The target is an adhesin from Oxalicibacterium, and the sequence used here may represent a single domain of it. Its site consists mainly of β-strands, bordered by loops and a little helix, and presents aromatic and aliphatic side chains among polar and charged ones.

Target sequence: MFKYLMAIPASLALLATMPAQASDITVICNVQQTTDGKPQASFKRRYEIDLEPRYFKTSVDTGKGFLGEQEGFPQDINASRIVFVDDGEIMQYYDRSNGEYFYQDVSANIEATGTCTEKTAAPKPDAVKPLPARE

The binder is a helical miniprotein of 73 residues.

Starting sequence: MTIKEKLRKMFSELFDKGDKKKAIKLLKELGLDEEAYDFFLAIISGPRFPISSDKIDEFADEFADFLERSEKN

All structures and outcomes described here are computed, and none rests on a binding measurement. In the starting model, the binder's third helix lies across the site, supported by the loop that follows it and by residues of the second and fourth helices. Each round alters the template, meaning the best design so far, and is judged against it.

## Round 1: Phe66Met

Phe66Met, in the fourth helix, leaves the modelled interaction about as strong as before. The phenylalanine rests against target Lys64, whereas methionine finds no lasting partner. Elsewhere, binder Lys21 meets target Ser107 and binder Lys28 forms a salt bridge with target Asp36, which may offset the loss. The template keeps Phe66.

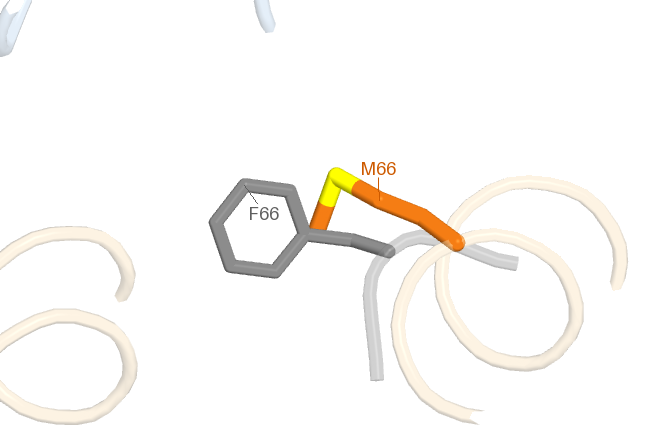
Phe66Met, with the earlier binder laid onto the new pose, the old side chain gray and the new one orange; target residues, blue in close-ups, are too distant to appear here. Only one of the repeated predictions is pictured each time, with dashes for its possible hydrogen bonds; the text counts only contacts that most of the models share.

## Round 2: Ala42Leu

With Ala42Leu, in the third helix, the modelled interaction gets weaker. Alanine fits against target Phe43 and Val60, and its backbone hydrogen-bonds to target Arg45. The leucine variant cannot be placed reliably on the target, so its contacts are unknown. A likely explanation is that this spot, although hydrophobic, has room for little more than a methyl group. Ala42 stays.

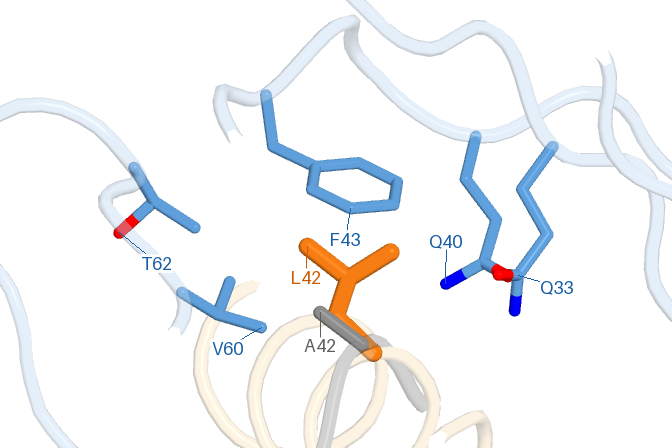
Ala42Leu, with target Gln33, Gln40, Phe43, Val60 and Thr62.

## Round 3: Phe39Asn

Phe39Asn, also in the third helix, weakens the modelled interaction. The aromatic ring covers target Val60 and Leu67, while the smaller, polar asparagine touches and hydrogen-bonds to target Thr62 instead. Binder Ile43 gains a contact with target Leu67, and binder Arg48 reaches target Glu89 and Ile90. These additions apparently do not repay the loss of the ring from a hydrophobic patch, and the substitution is dropped.

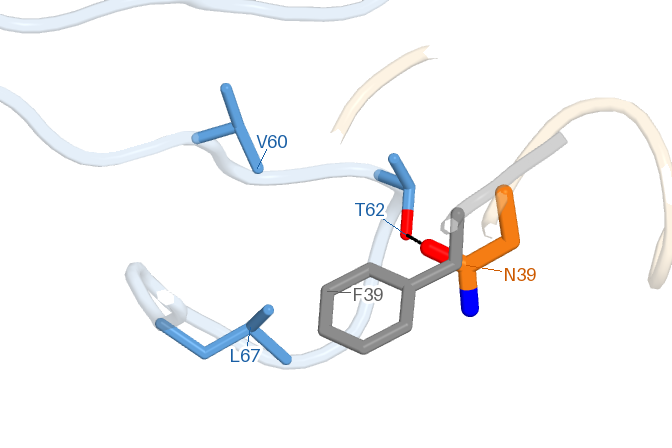
Phe39Asn, with target Val60, Thr62 and Leu67.

## Round 4: Arg69Glu

Arg69Glu reverses a charge in the fourth helix and makes no appreciable difference to the modelled interaction. Arginine has no persistent contact in this template, and glutamate lies against target Lys64. The opposite charges might seem a good match, but no salt bridge appears. The starting design remains the template.

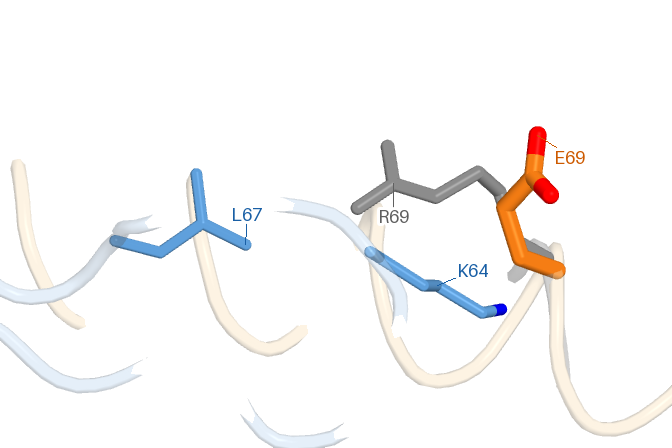
Arg69Glu, with target Lys64 and Leu67.

## Round 5: Ser12Glu and Asn73Val

Ser12Glu, in the first helix, is paired with Asn73Val at the C-terminus, and the modelled interaction gets stronger. Position 12 makes no regular contact with the target before or after. Asn73 only grazes target Lys64, and valine holds no contact. Binder Glu62 now settles against target Leu67, suggesting an indirect adjustment of the fourth helix, but the gain cannot be assigned to either substitution. Both enter the template.

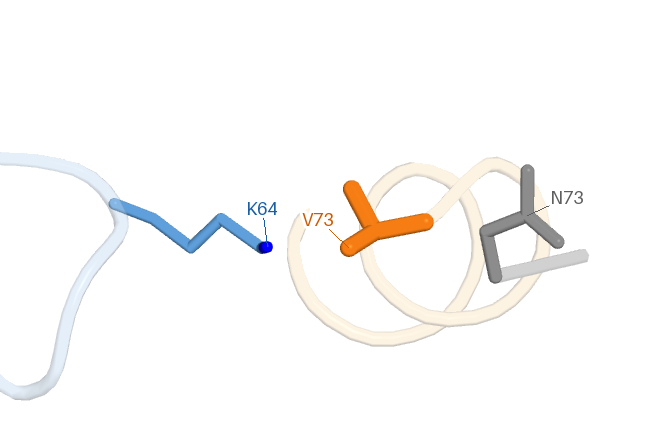
Asn73Val, with target Lys64.

## Round 6: Ala42Lys and Ile44His

When Ala42Lys and Ile44His are made together in the third helix, the modelled interaction becomes much weaker. In the template, Ala42 sits against target Phe43 and Val60, and Ile44 against target Ile110. The variant has no dependable placement. Both substitutions bring polar groups to nonpolar surfaces, and a long lysine could cause the crowding suspected in round 2, although their effects cannot be separated. Neither is kept.

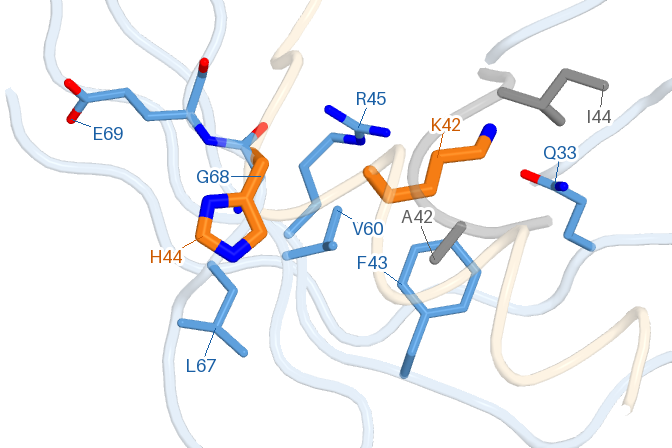
Ala42Lys and Ile44His laid onto the earlier design's pose, with target residues including Phe43, Arg45, Val60 and Leu67.

## Round 7: Leu41Met

Leu41Met, in the third helix, strengthens the modelled interaction. The backbone hydrogen bond to target Gln33 survives, while the side chain exchanges target Gln40 for Thr35 and Ile110. Binder Ile44 meanwhile loses its own contact with Ile110. Methionine is longer and more flexible than leucine, which may let it fit this part of the sheet more closely. Met41 is carried forward.

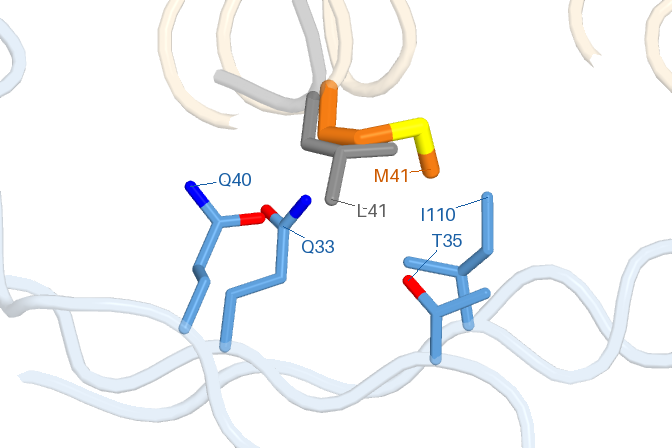
Leu41Met, with target Gln33, Thr35, Gln40 and Ile110.

## Round 8: Ile43Val

After Ile43Val, in the third helix, the modelled interaction is weaker. Isoleucine lightly brushes target Val60, Gly68 and Gln70, and valine brushes the same residues along with target Arg45. Binder Lys20 also gains packing against target Asp105. The shorter side chain may fill the space less well, but the contacts offer no clear explanation. The template retains Ile43.

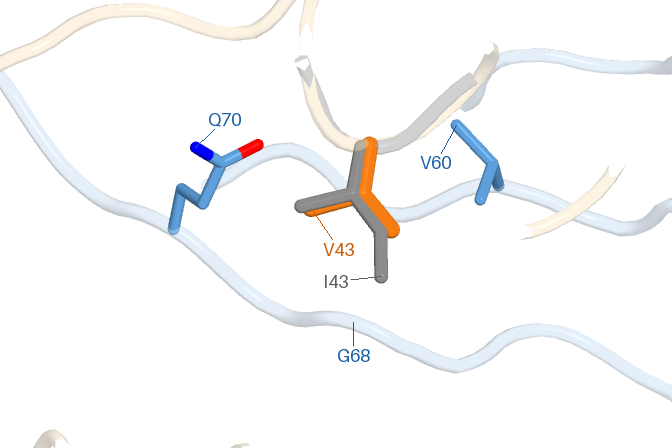
Ile43Val, with target Val60, Gly68 and Gln70.

## Round 9: Arg48Thr

Arg48Thr, in the loop after the third helix, gives a stronger modelled interaction. Arginine only skims target Asp87, Glu89 and Ile90, and threonine has no stable contact, so no new interaction accounts for the gain. Despite the nearby acidic groups, the arginine seems to contribute little, and a short side chain may suit the loop's conformation better. Thr48 joins the template.

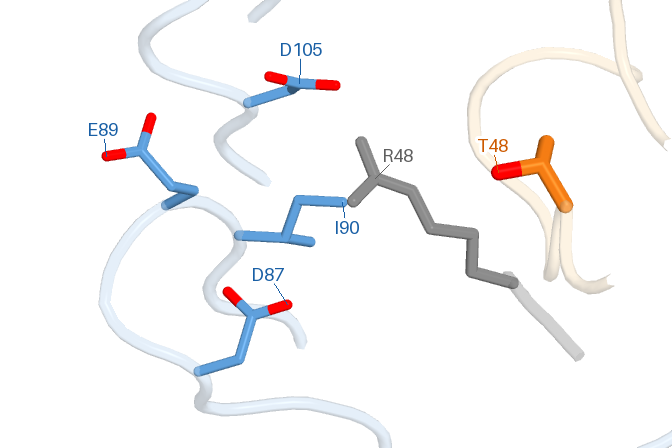
Arg48Thr, with target Asp87, Glu89, Ile90 and Asp105.

## Round 10: Pro47Thr and Leu67Phe

Combining Pro47Thr in that loop with Leu67Phe in the fourth helix makes the modelled interaction far weaker. Proline lies against target Phe56, Thr58 and Gln70, but threonine retains only Gln70, to which it hydrogen-bonds. Binder position 67 has no sustained contact in either form.

Further away, binder Phe39 trades target Val60 for Thr62. Hydrogen bonds also disappear between binder Ser45 and target Arg45, and between binder Glu62 and target Gly68. The lost proline packing is a plausible cause, though this round alone cannot establish it. Both substitutions are discarded.

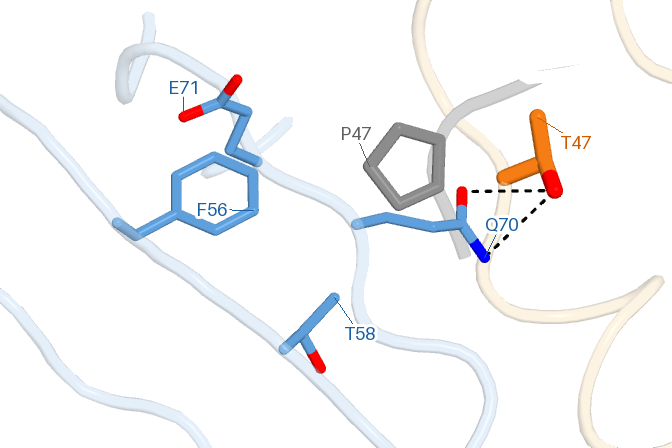
Pro47Thr, with target Phe56, Thr58, Gln70 and Glu71.

## Round 11: Glu62Ala

Glu62Ala, in the fourth helix, sharply weakens the modelled interaction. Glutamate lies along target Leu67 and hydrogen-bonds to the backbone of target Gly68. Alanine does neither, and binder Arg69, which by now rests on target Lys64 in the template, loses that contact. The glutamate probably fastens the helix to this target loop, using both its length and its carboxylate. It is retained.

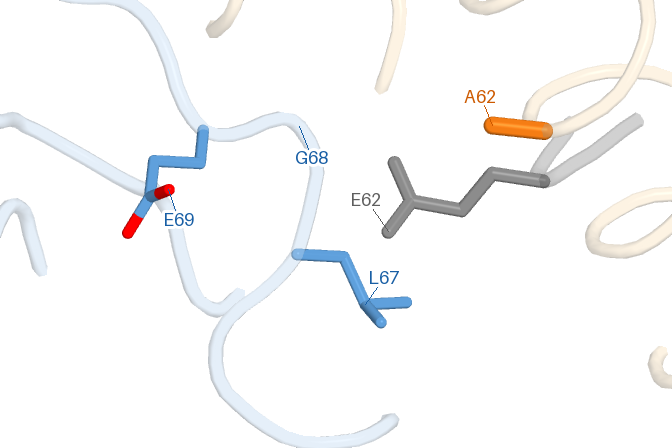
Glu62Ala, with target Leu67, Gly68 and Glu69.

## Round 12: Glu34Gln

Glu34Gln removes a negative charge from the third helix, and the modelled interaction gets weaker. Neither residue touches the target consistently, so direct contacts do not explain the result. Longer-range attraction to target Lys38 is one possible role for the charge. The template is unchanged.

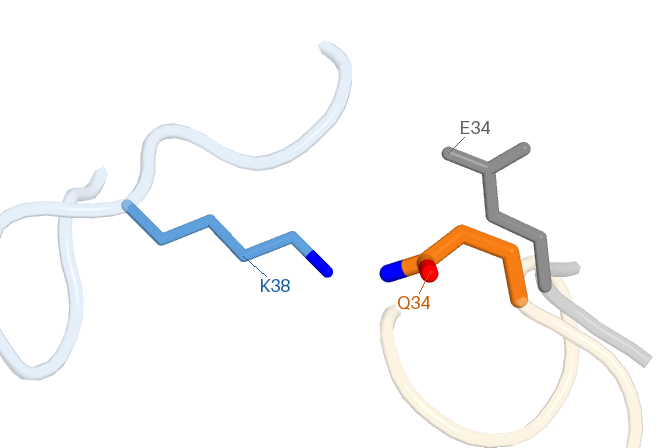
Glu34Gln, with target Lys38.

## Round 13: Phe66Tyr

Phe66Tyr, in the fourth helix, yields a weaker modelled interaction. Both rings lie against target Lys64 and Leu67, and tyrosine adds a hydrogen bond to target Thr62. A hydroxyl group must shed water to enter an interface, and the new bond may not cover that cost. Methionine, tolerated on the earlier template, carries no such polar group. Phe66 stays.

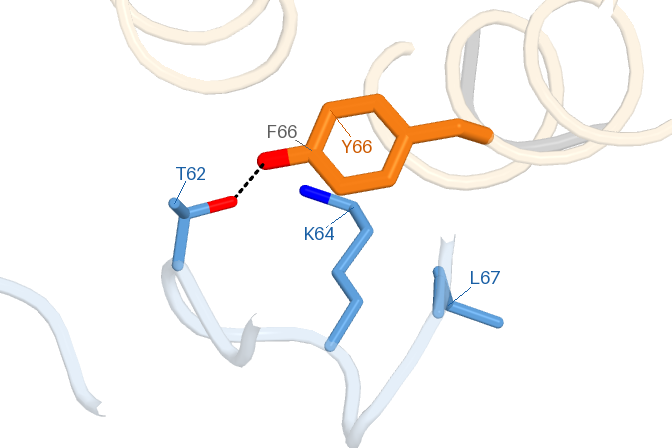
Phe66Tyr, with target Thr62, Lys64 and Leu67.

## Round 14: Lys20Thr

With Lys20Thr, in the second helix, the modelled interaction is much weaker. Lysine forms a hydrogen bond with target Tyr103 and a salt bridge with target Asp105. Threonine, short and uncharged, merely touches target Ala108. Binder Lys21, Phe39 and Ile43 gain packing, while binder Arg69 leaves target Lys64. The extra packing appears to be a poor substitute for the lysine's polar interactions, and Lys20 is kept.

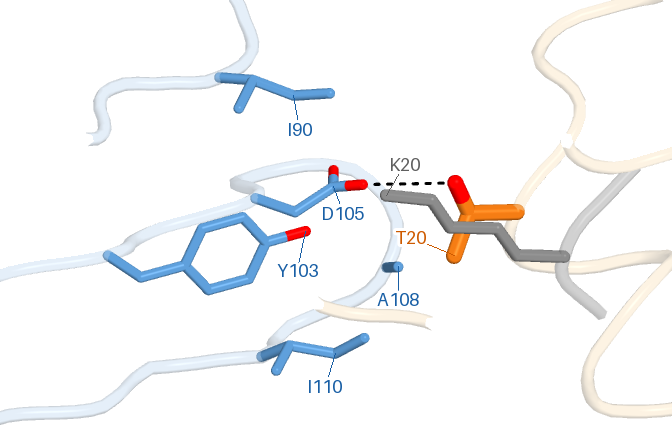
Lys20Thr, with target Ile90, Tyr103, Asp105, Ala108 and Ile110.

## Round 15: Glu35Tyr and Ile43Met

Glu35Tyr and Ile43Met, both in the third helix, together weaken the modelled interaction greatly. Tyrosine still touches target Lys64 but cannot reproduce the glutamate's salt bridge. Methionine lies against target Gly68 and Gln70, without the backbone hydrogen bond to Gln70 that Ile43 makes in this template.

The backbone hydrogen bond to target Gln40 passes from binder Asp38 to Met41, and binder Arg69 loses target Lys64, although binder Lys21 and Phe39 gain contacts. The missing salt bridge, a shifted helix or both could be responsible. Neither substitution is adopted.

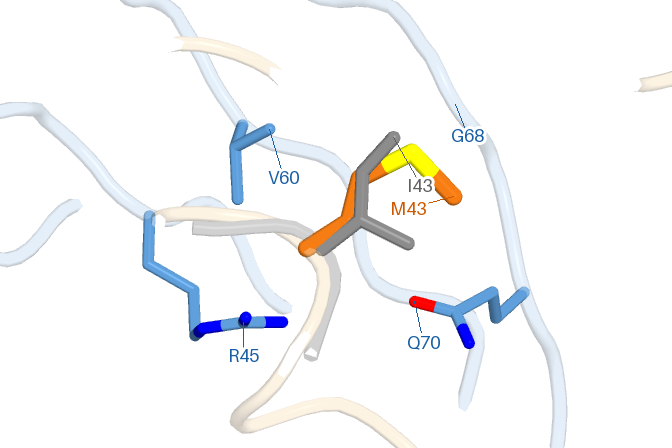
Ile43Met, with target Arg45, Val60, Gly68 and Gln70.

## Round 16: Pro47Thr

Made alone, the loop substitution Pro47Thr leaves the modelled interaction far weaker. Threonine preserves the backbone hydrogen bond to target Gln70 but loses the proline's packing against target Phe56, Thr58 and Gln70. Binder Arg69 also parts from target Lys64. This substitution is therefore enough to cause a large loss without the Leu67Phe of round 10. Proline probably supplies both a compact nonpolar surface and a rigid loop, and it remains in place.

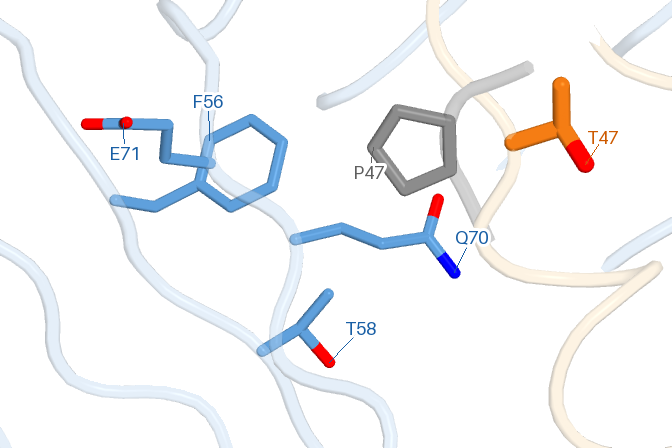
Pro47Thr alone, with target Phe56, Thr58, Gln70 and Glu71.

## The resulting design

The best design overall is the template from round 9, which carries Ser12Glu, Leu41Met, Arg48Thr and Asn73Val. Its modelled interaction is much stronger than that of the starting design, and its interface is predicted with confidence.

Final sequence: MTIKEKLRKMFEELFDKGDKKKAIKLLKELGLDEEAYDFFMAIISGPTFPISSDKIDEFADEFADFLERSEKV

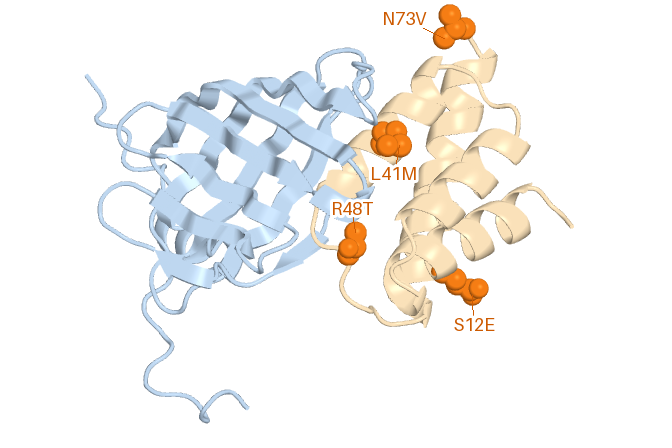
The whole final complex, with the target pale blue, the binder pale orange and the side chains that differ from the start shown as orange spheres.

## What this target wants from a binder

The predictions favor a closely fitted nonpolar face across the target's strands. On the binder, this means an aromatic Phe39 over target Val60 and Leu67, a small Ala42 against target Phe43 and Val60, and a flexible Met41 reaching target Thr35. Isoleucine is preferred to valine at position 43, and Pro47 suits the surface formed by target Phe56, Thr58 and Gln70.

Around that face, they favor polar side chains with enough reach: binder Lys20 for target Tyr103 and Asp105, and binder Glu62 for the backbone of target Gly68. Binder Glu35 pairs with target Lys64, though its contribution is not isolated. Binder Ser45 hydrogen-bonds to target Gln33, Arg45 and Gln92, and binder Phe59 covers target Gly68 and Gln70, but neither position is varied. Threonine at binder position 48 and glutamate at 34 are preferred for less evident reasons.

The predictions argue against enlarging binder position 42, replacing Pro47 with threonine, or exchanging Lys20 or Glu62 for a short, neutral residue. They also favor keeping binder positions 39 and 66 nonpolar, since at each a polar replacement gains a hydrogen bond to target Thr62 and still weakens the modelled interaction.